An antibody Fv against an AsnC family regulator

A glutamate on a surface loop was the landmark of this site, its carboxylate paired with an arginine of the starting antibody. It belonged to the target, an AsnC family transcriptional regulator from Rhodobacterales, or possibly one domain of it. All structures and binding outcomes here were predicted by computer, not measured.

Target sequence: MTCVFIQIRCKPGTTYKVADEITLREIHSELYSTSGDFDLLMKVYIPEGQDVGKFINDNLLTIEGIERSLTTLTFKAF

Starting Fv: VH: EVQLQQSGAELVKPGASVKLSCTASGFTITYVFVHWVKQRPEKGLEWIGRINVQAGDTKYDPKFQDKATITADTSSNTAYLQLSSLTSEDTAVYYCAGGVFQLELYWGQGTTLTVSS VL: DIQMTQSPASLSASVGETVTITCRASGNLKKLLAWYQQKQGKSPQLLVYNAVSLLDGVPSRFSGSGSGTQYSLKINSLQPEDFGSYYCQHQYAGQQTFGGGTKLEIK

The prefixes H: and L: mark the antibody's heavy and light chains, each numbered sequentially. Unprefixed residues, such as that glutamate, Glu26, are the target's. Each design was made from and compared with the best so far, called the parent.

The first edit, L:Tyr49→His, replaced a framework tyrosine that hydrogen-bonded to Asp58 and packed against it. It was predicted to be tolerated, and the parent stayed. Histidine only grazed Asp58 and Asn59, and L:Asn50 lost its bond to the Asp58 backbone, which suggested that these contacts were individually dispensable.

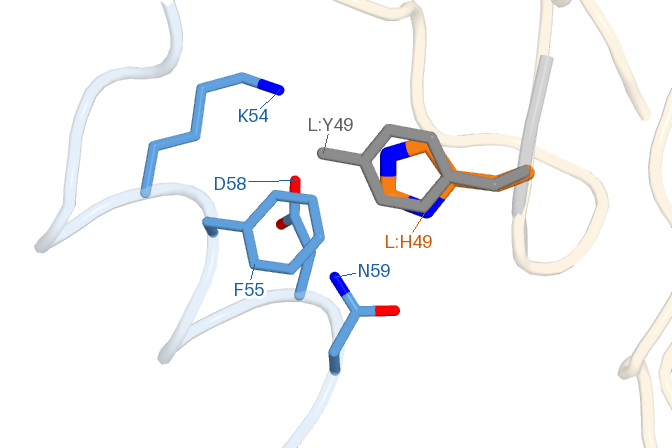
L:Tyr49→His beside Asp58 and Asn59, with the old side chain gray, the new one orange and target residues blue. In every panel, a dashed line is a polar contact in that particular model; only those that persist from model to model count as bonds in the text.

L:Ala93→Gly removed a methyl group in CDR-L3, where alanine packed on Glu26 and shared a backbone hydrogen bond with Leu24. The edit was predicted to improve binding and was kept. Glycine hardly met Leu24, and two hydrogen bonds elsewhere disappeared, but neighbouring L:Tyr92 now lay against Glu21 and Arg25. A more flexible backbone may have let that ring settle.

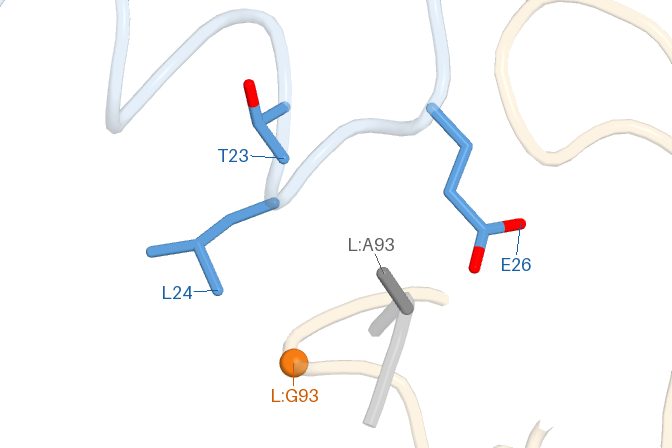
L:Ala93→Gly near Leu24 and Glu26.

In CDR-L2, L:Leu54→Phe altered a residue that bonded to Lys54 through its own backbone. Predicted binding was about the same, so leucine remained. Phenylalanine made the same bond and added nothing, as suited a contact that needed no particular side chain.

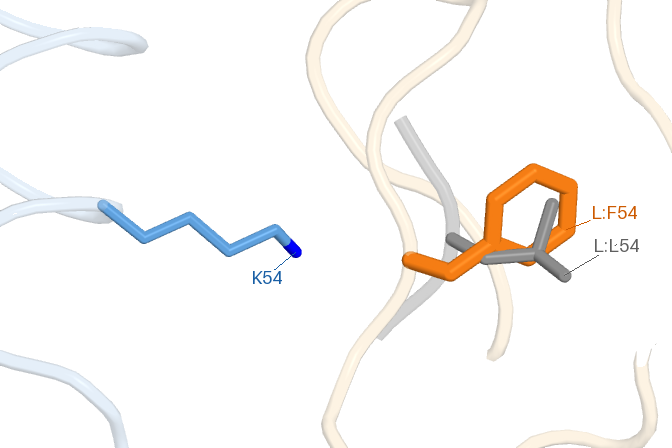
L:Leu54→Phe next to Lys54.

L:Asn50→Tyr, in the same loop, replaced an amide that hydrogen-bonded to Asn59 and the Asp58 backbone. This was predicted to be neutral and was not retained. The ring gave up both bonds and rested on Thr62, while L:Asp56 regained a bond to the Asp51 backbone. Gains and losses perhaps cancelled.

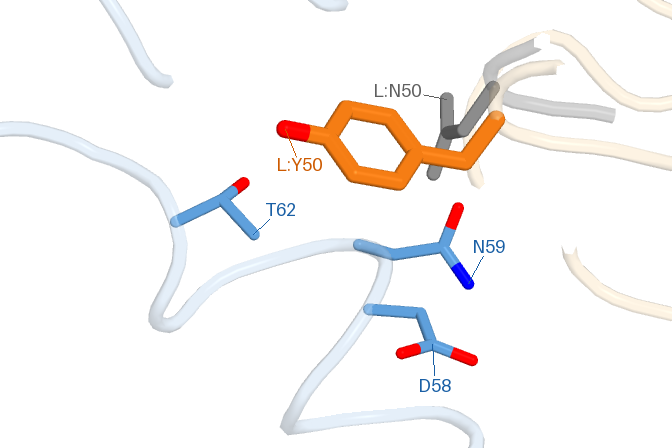
L:Asn50→Tyr with Asp58, Asn59 and Thr62.

L:Tyr92→Phe took the hydroxyl from a residue that bonded to Glu21 and packed on Glu21, Leu24 and Arg25. The edit was predicted to be tolerated, leaving the parent in place. Phenylalanine merely brushed Leu24, and the L:Asp56 bond to Asp51 again returned. So small an effect cast doubt on tyrosine packing as the whole explanation for the benefit of L:Gly93.

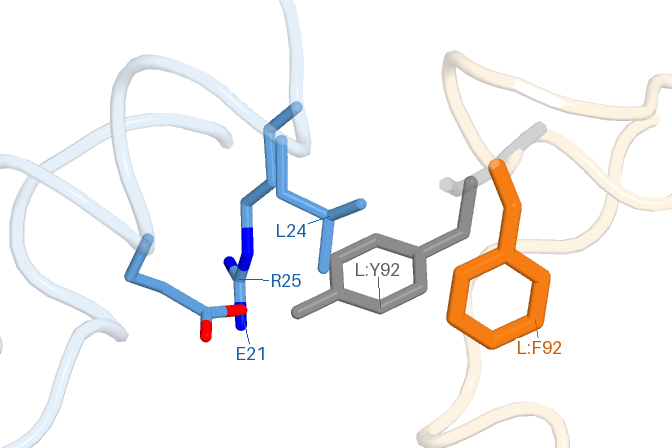
L:Tyr92→Phe beside Glu21, Leu24 and Arg25.

H:Phe33→Tyr added a hydroxyl to a CDR-H1 ring lying against Glu26. Predicted to be advantageous, it passed into the parent. Tyrosine preserved the packing and hydrogen-bonded to the backbone of His28, probably gaining a polar anchor without disturbing the fit.

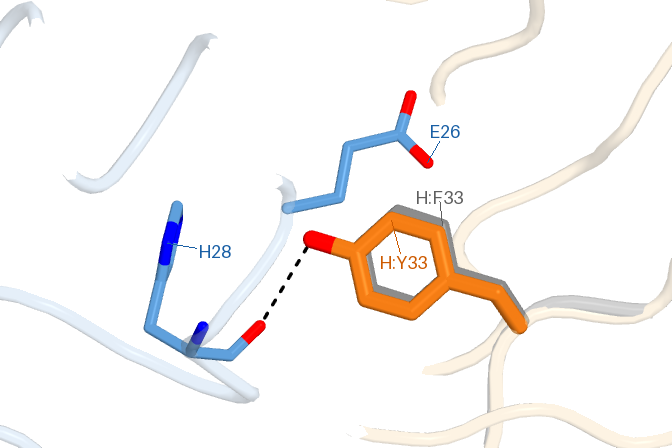
H:Phe33→Tyr with Glu26 and His28.

In CDR-H2, H:Arg50→Lys exchanged the side chain that packed on Glu26 and formed the salt bridge. It was predicted to impair binding, and arginine stayed. Lysine kept both contacts, yet L:Tyr92 lost its hold on Glu21 and Leu24. Charge alone seemed insufficient; arginine's flat guanidinium group, with its several hydrogen-bond donors, may have positioned the target loop more precisely.

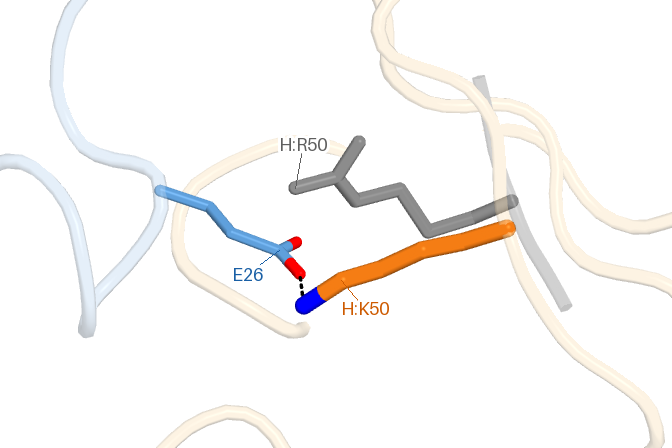
H:Arg50→Lys opposite Glu26.

H:Leu105→Tyr enlarged a CDR-H3 residue that rested on Pro47. The prediction was for improved binding, and the edit was carried forward. Tyrosine covered both Pro47 and Gln50 and bonded to the Glu48 backbone, while H:Phe27 came against Met1. Aromatic rings stack well on proline, and the longer side chain probably engaged more of this loop.

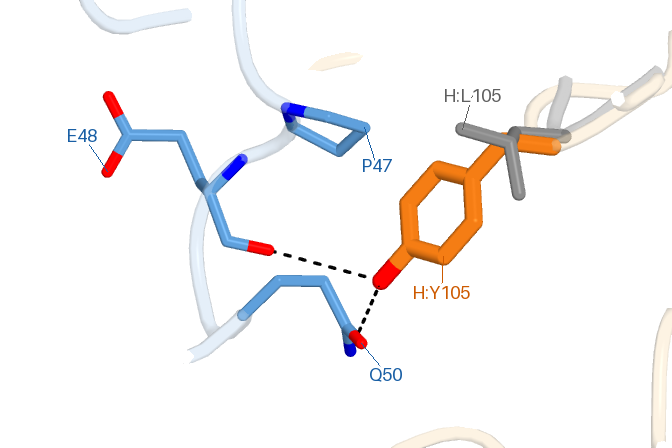
H:Leu105→Tyr with Pro47, Glu48 and Gln50.

H:Phe101→Lys changed the CDR-H3 residue that sat among Ile27, Val44, Ile46, Phe55 and Asn59. It was predicted to be severely damaging and was discarded. In an altered pose, lysine paired with Glu26 and bonded to the Arg25 backbone, and contacts with Met1, Arg25 and Pro47 were lost from other residues. The largely nonpolar pocket presumably could not accommodate a charge, and a new salt bridge was poor compensation.

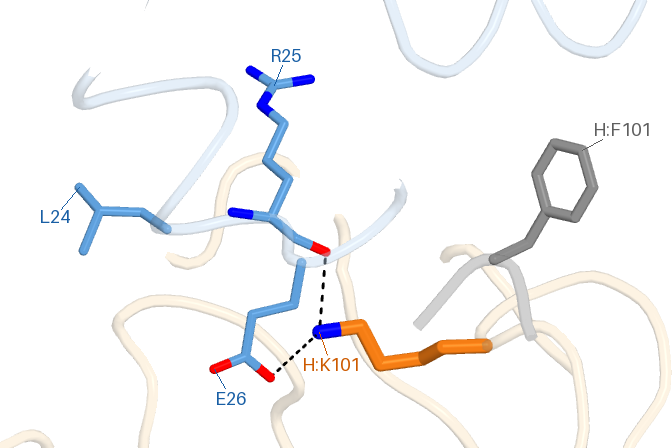
H:Phe101→Lys near Leu24, Arg25 and Glu26, with the old binder superimposed on the new pose.

Back in CDR-H1, H:Phe27→Met replaced the ring touching Met1. The edit was predicted to be tolerated, and phenylalanine was retained. Methionine packed on the same residue, so either nonpolar group appeared adequate.

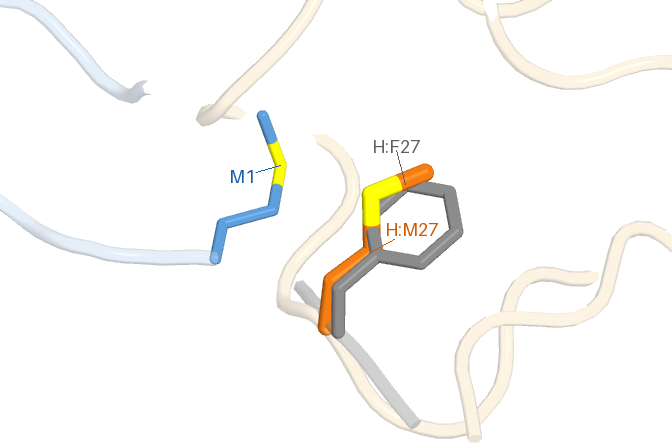
H:Phe27→Met against Met1.

H:Phe101→Ala cut the ring in the Ile27 and Phe55 pocket down to a methyl group. This was predicted to improve binding and gave a new parent. Alanine no longer reached Val44 or Ile46, but still touched Ile27, Phe55 and Asn59 and made a backbone hydrogen bond with Glu26. H:Val100 gained Phe55 and H:Gln102 formed a backbone bond with Arg25, although a few other contacts lapsed. A small, uncharged residue may have let CDR-H3 seat better, implying that lysine's problem had been its charge and length more than the missing ring.

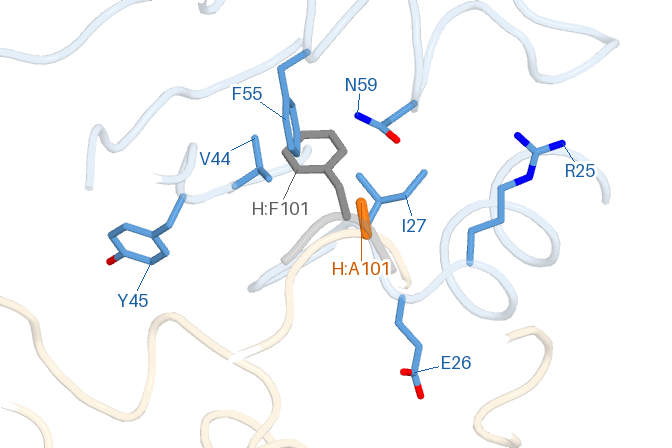
H:Phe101→Ala among Glu26, Ile27, Val44, Phe55 and Asn59.

Two positions along, H:Leu103→Gln replaced a leucine that scarcely reached Asn59. It was predicted to leave binding essentially unchanged and was not adopted. Glutamine hydrogen-bonded to Asn59, and the light chain gained bonds to Glu26, Asp58 and Asn59. Such bonds may only have replaced those the polar groups made with water.

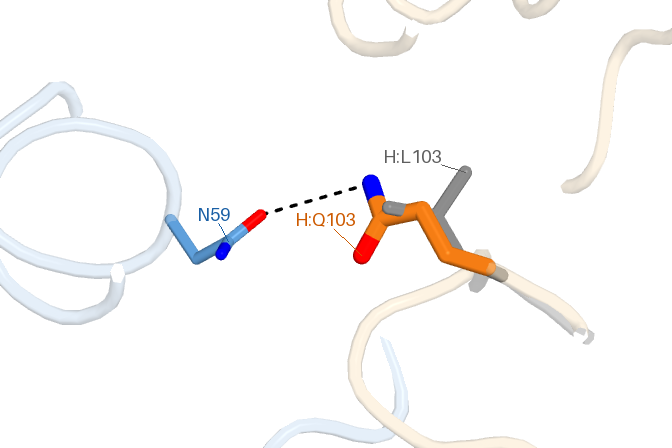
H:Leu103→Gln beside Asn59.

The next design combined H:Leu103→Gln, at that glancing contact with Asn59, with H:Glu104→Leu and L:Gln96→Met, whose old residues had no steady target contact. Together they were predicted to be advantageous, and all three were kept. Glutamine again bonded to Asn59, while the other two stayed clear of the target. Elsewhere, H:Gln102 packed on Glu26, L:Leu32 returned to Arg25 and H:Tyr33 re-formed its His28 bond, while H:Ala101 left Phe55 and Asn59. Since glutamine alone had been neutral, the gain apparently required one or both companion edits, possibly through loop packing, but the contacts did not establish how.

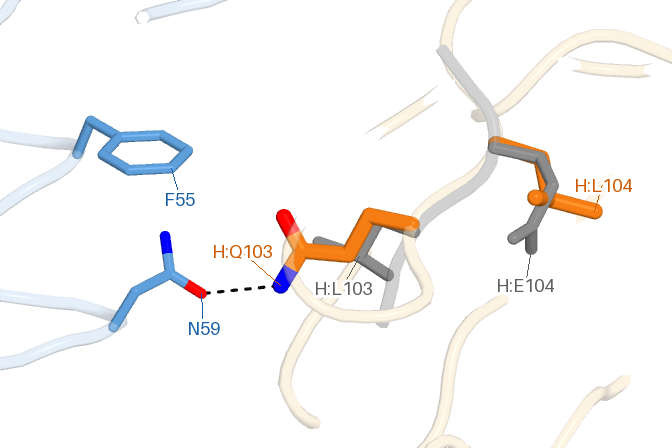
H:Leu103→Gln and H:Glu104→Leu with Phe55 and Asn59.

H:Asn52→Lys lengthened a CDR-H2 residue that had no consistent contact with the target. Predicted to be neutral, it did not displace the parent. Lysine bonded to His28 and the Ser29 backbone and packed on Ser29, but restraining so flexible a side chain may have cost what these contacts offered.

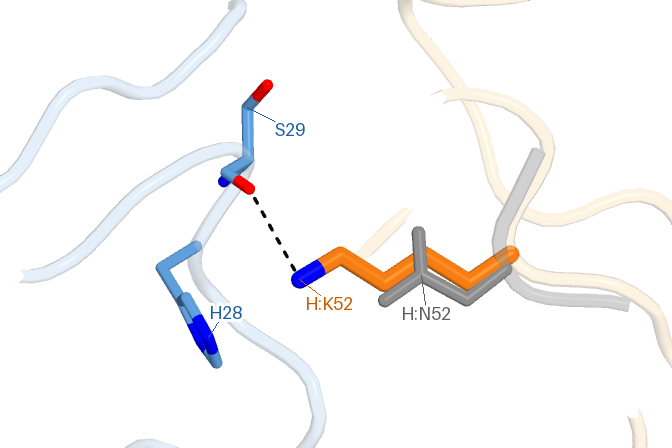
H:Asn52→Lys near His28 and Ser29.

H:Arg50→Gln removed the charge from the residue packed against and salt-bridged to Glu26. It was predicted to be damaging and was set aside. Glutamine made only a hydrogen bond to Glu26; L:Tyr92 gained Leu24, and H:Tyr106 lost its packing on Glu48. Taken with the lysine result, this suggested that both the charge and the shape of arginine mattered.

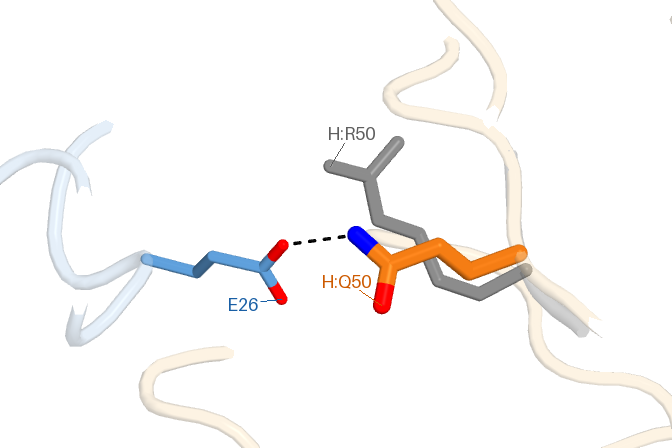
H:Arg50→Gln opposite Glu26.

The best design overall carried L:Ala93→Gly, H:Phe33→Tyr, H:Leu105→Tyr, H:Phe101→Ala, H:Leu103→Gln, H:Glu104→Leu and L:Gln96→Met. It was predicted to bind far better than the starting Fv, with a confidently modelled interface.

Final Fv: VH: EVQLQQSGAELVKPGASVKLSCTASGFTITYVYVHWVKQRPEKGLEWIGRINVQAGDTKYDPKFQDKATITADTSSNTAYLQLSSLTSEDTAVYYCAGGVAQQLYYWGQGTTLTVSS VL: DIQMTQSPASLSASVGETVTITCRASGNLKKLLAWYQQKQGKSPQLLVYNAVSLLDGVPSRFSGSGSGTQYSLKINSLQPEDFGSYYCQHQYGGQMTFGGGTKLEIK

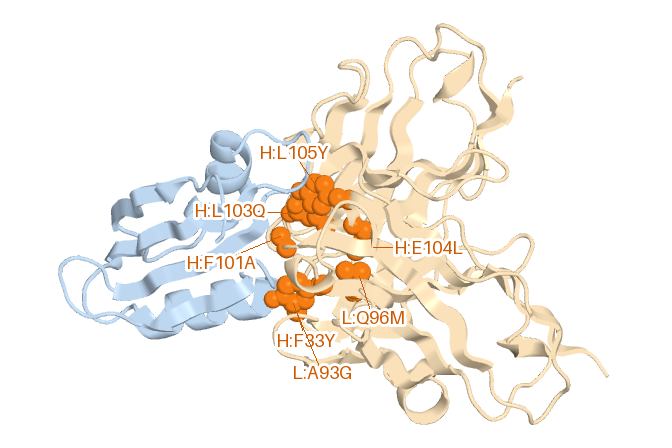
The final complex, with the target pale blue, the antibody pale orange and side chains that differ from the start as orange spheres.

The predictions favored an interface built around Glu26 and its loop: arginine at H:50 for the salt bridge, tyrosine at H:33 to reach the His28 backbone, and a small nonpolar residue at H:101 against Ile27. They also favored tyrosine at H:105 over Pro47 and Gln50, glycine at L:93, and H:Gln103 together with H:Leu104 and L:Met96. Positions H:27, H:52, L:49, L:50, L:54 and L:92 accepted the substitutions tried, and extra hydrogen bonds did not by themselves ensure a predicted gain. The edits to avoid were lysine or glutamine at H:50 and, above all, lysine's long, charged side chain at H:101.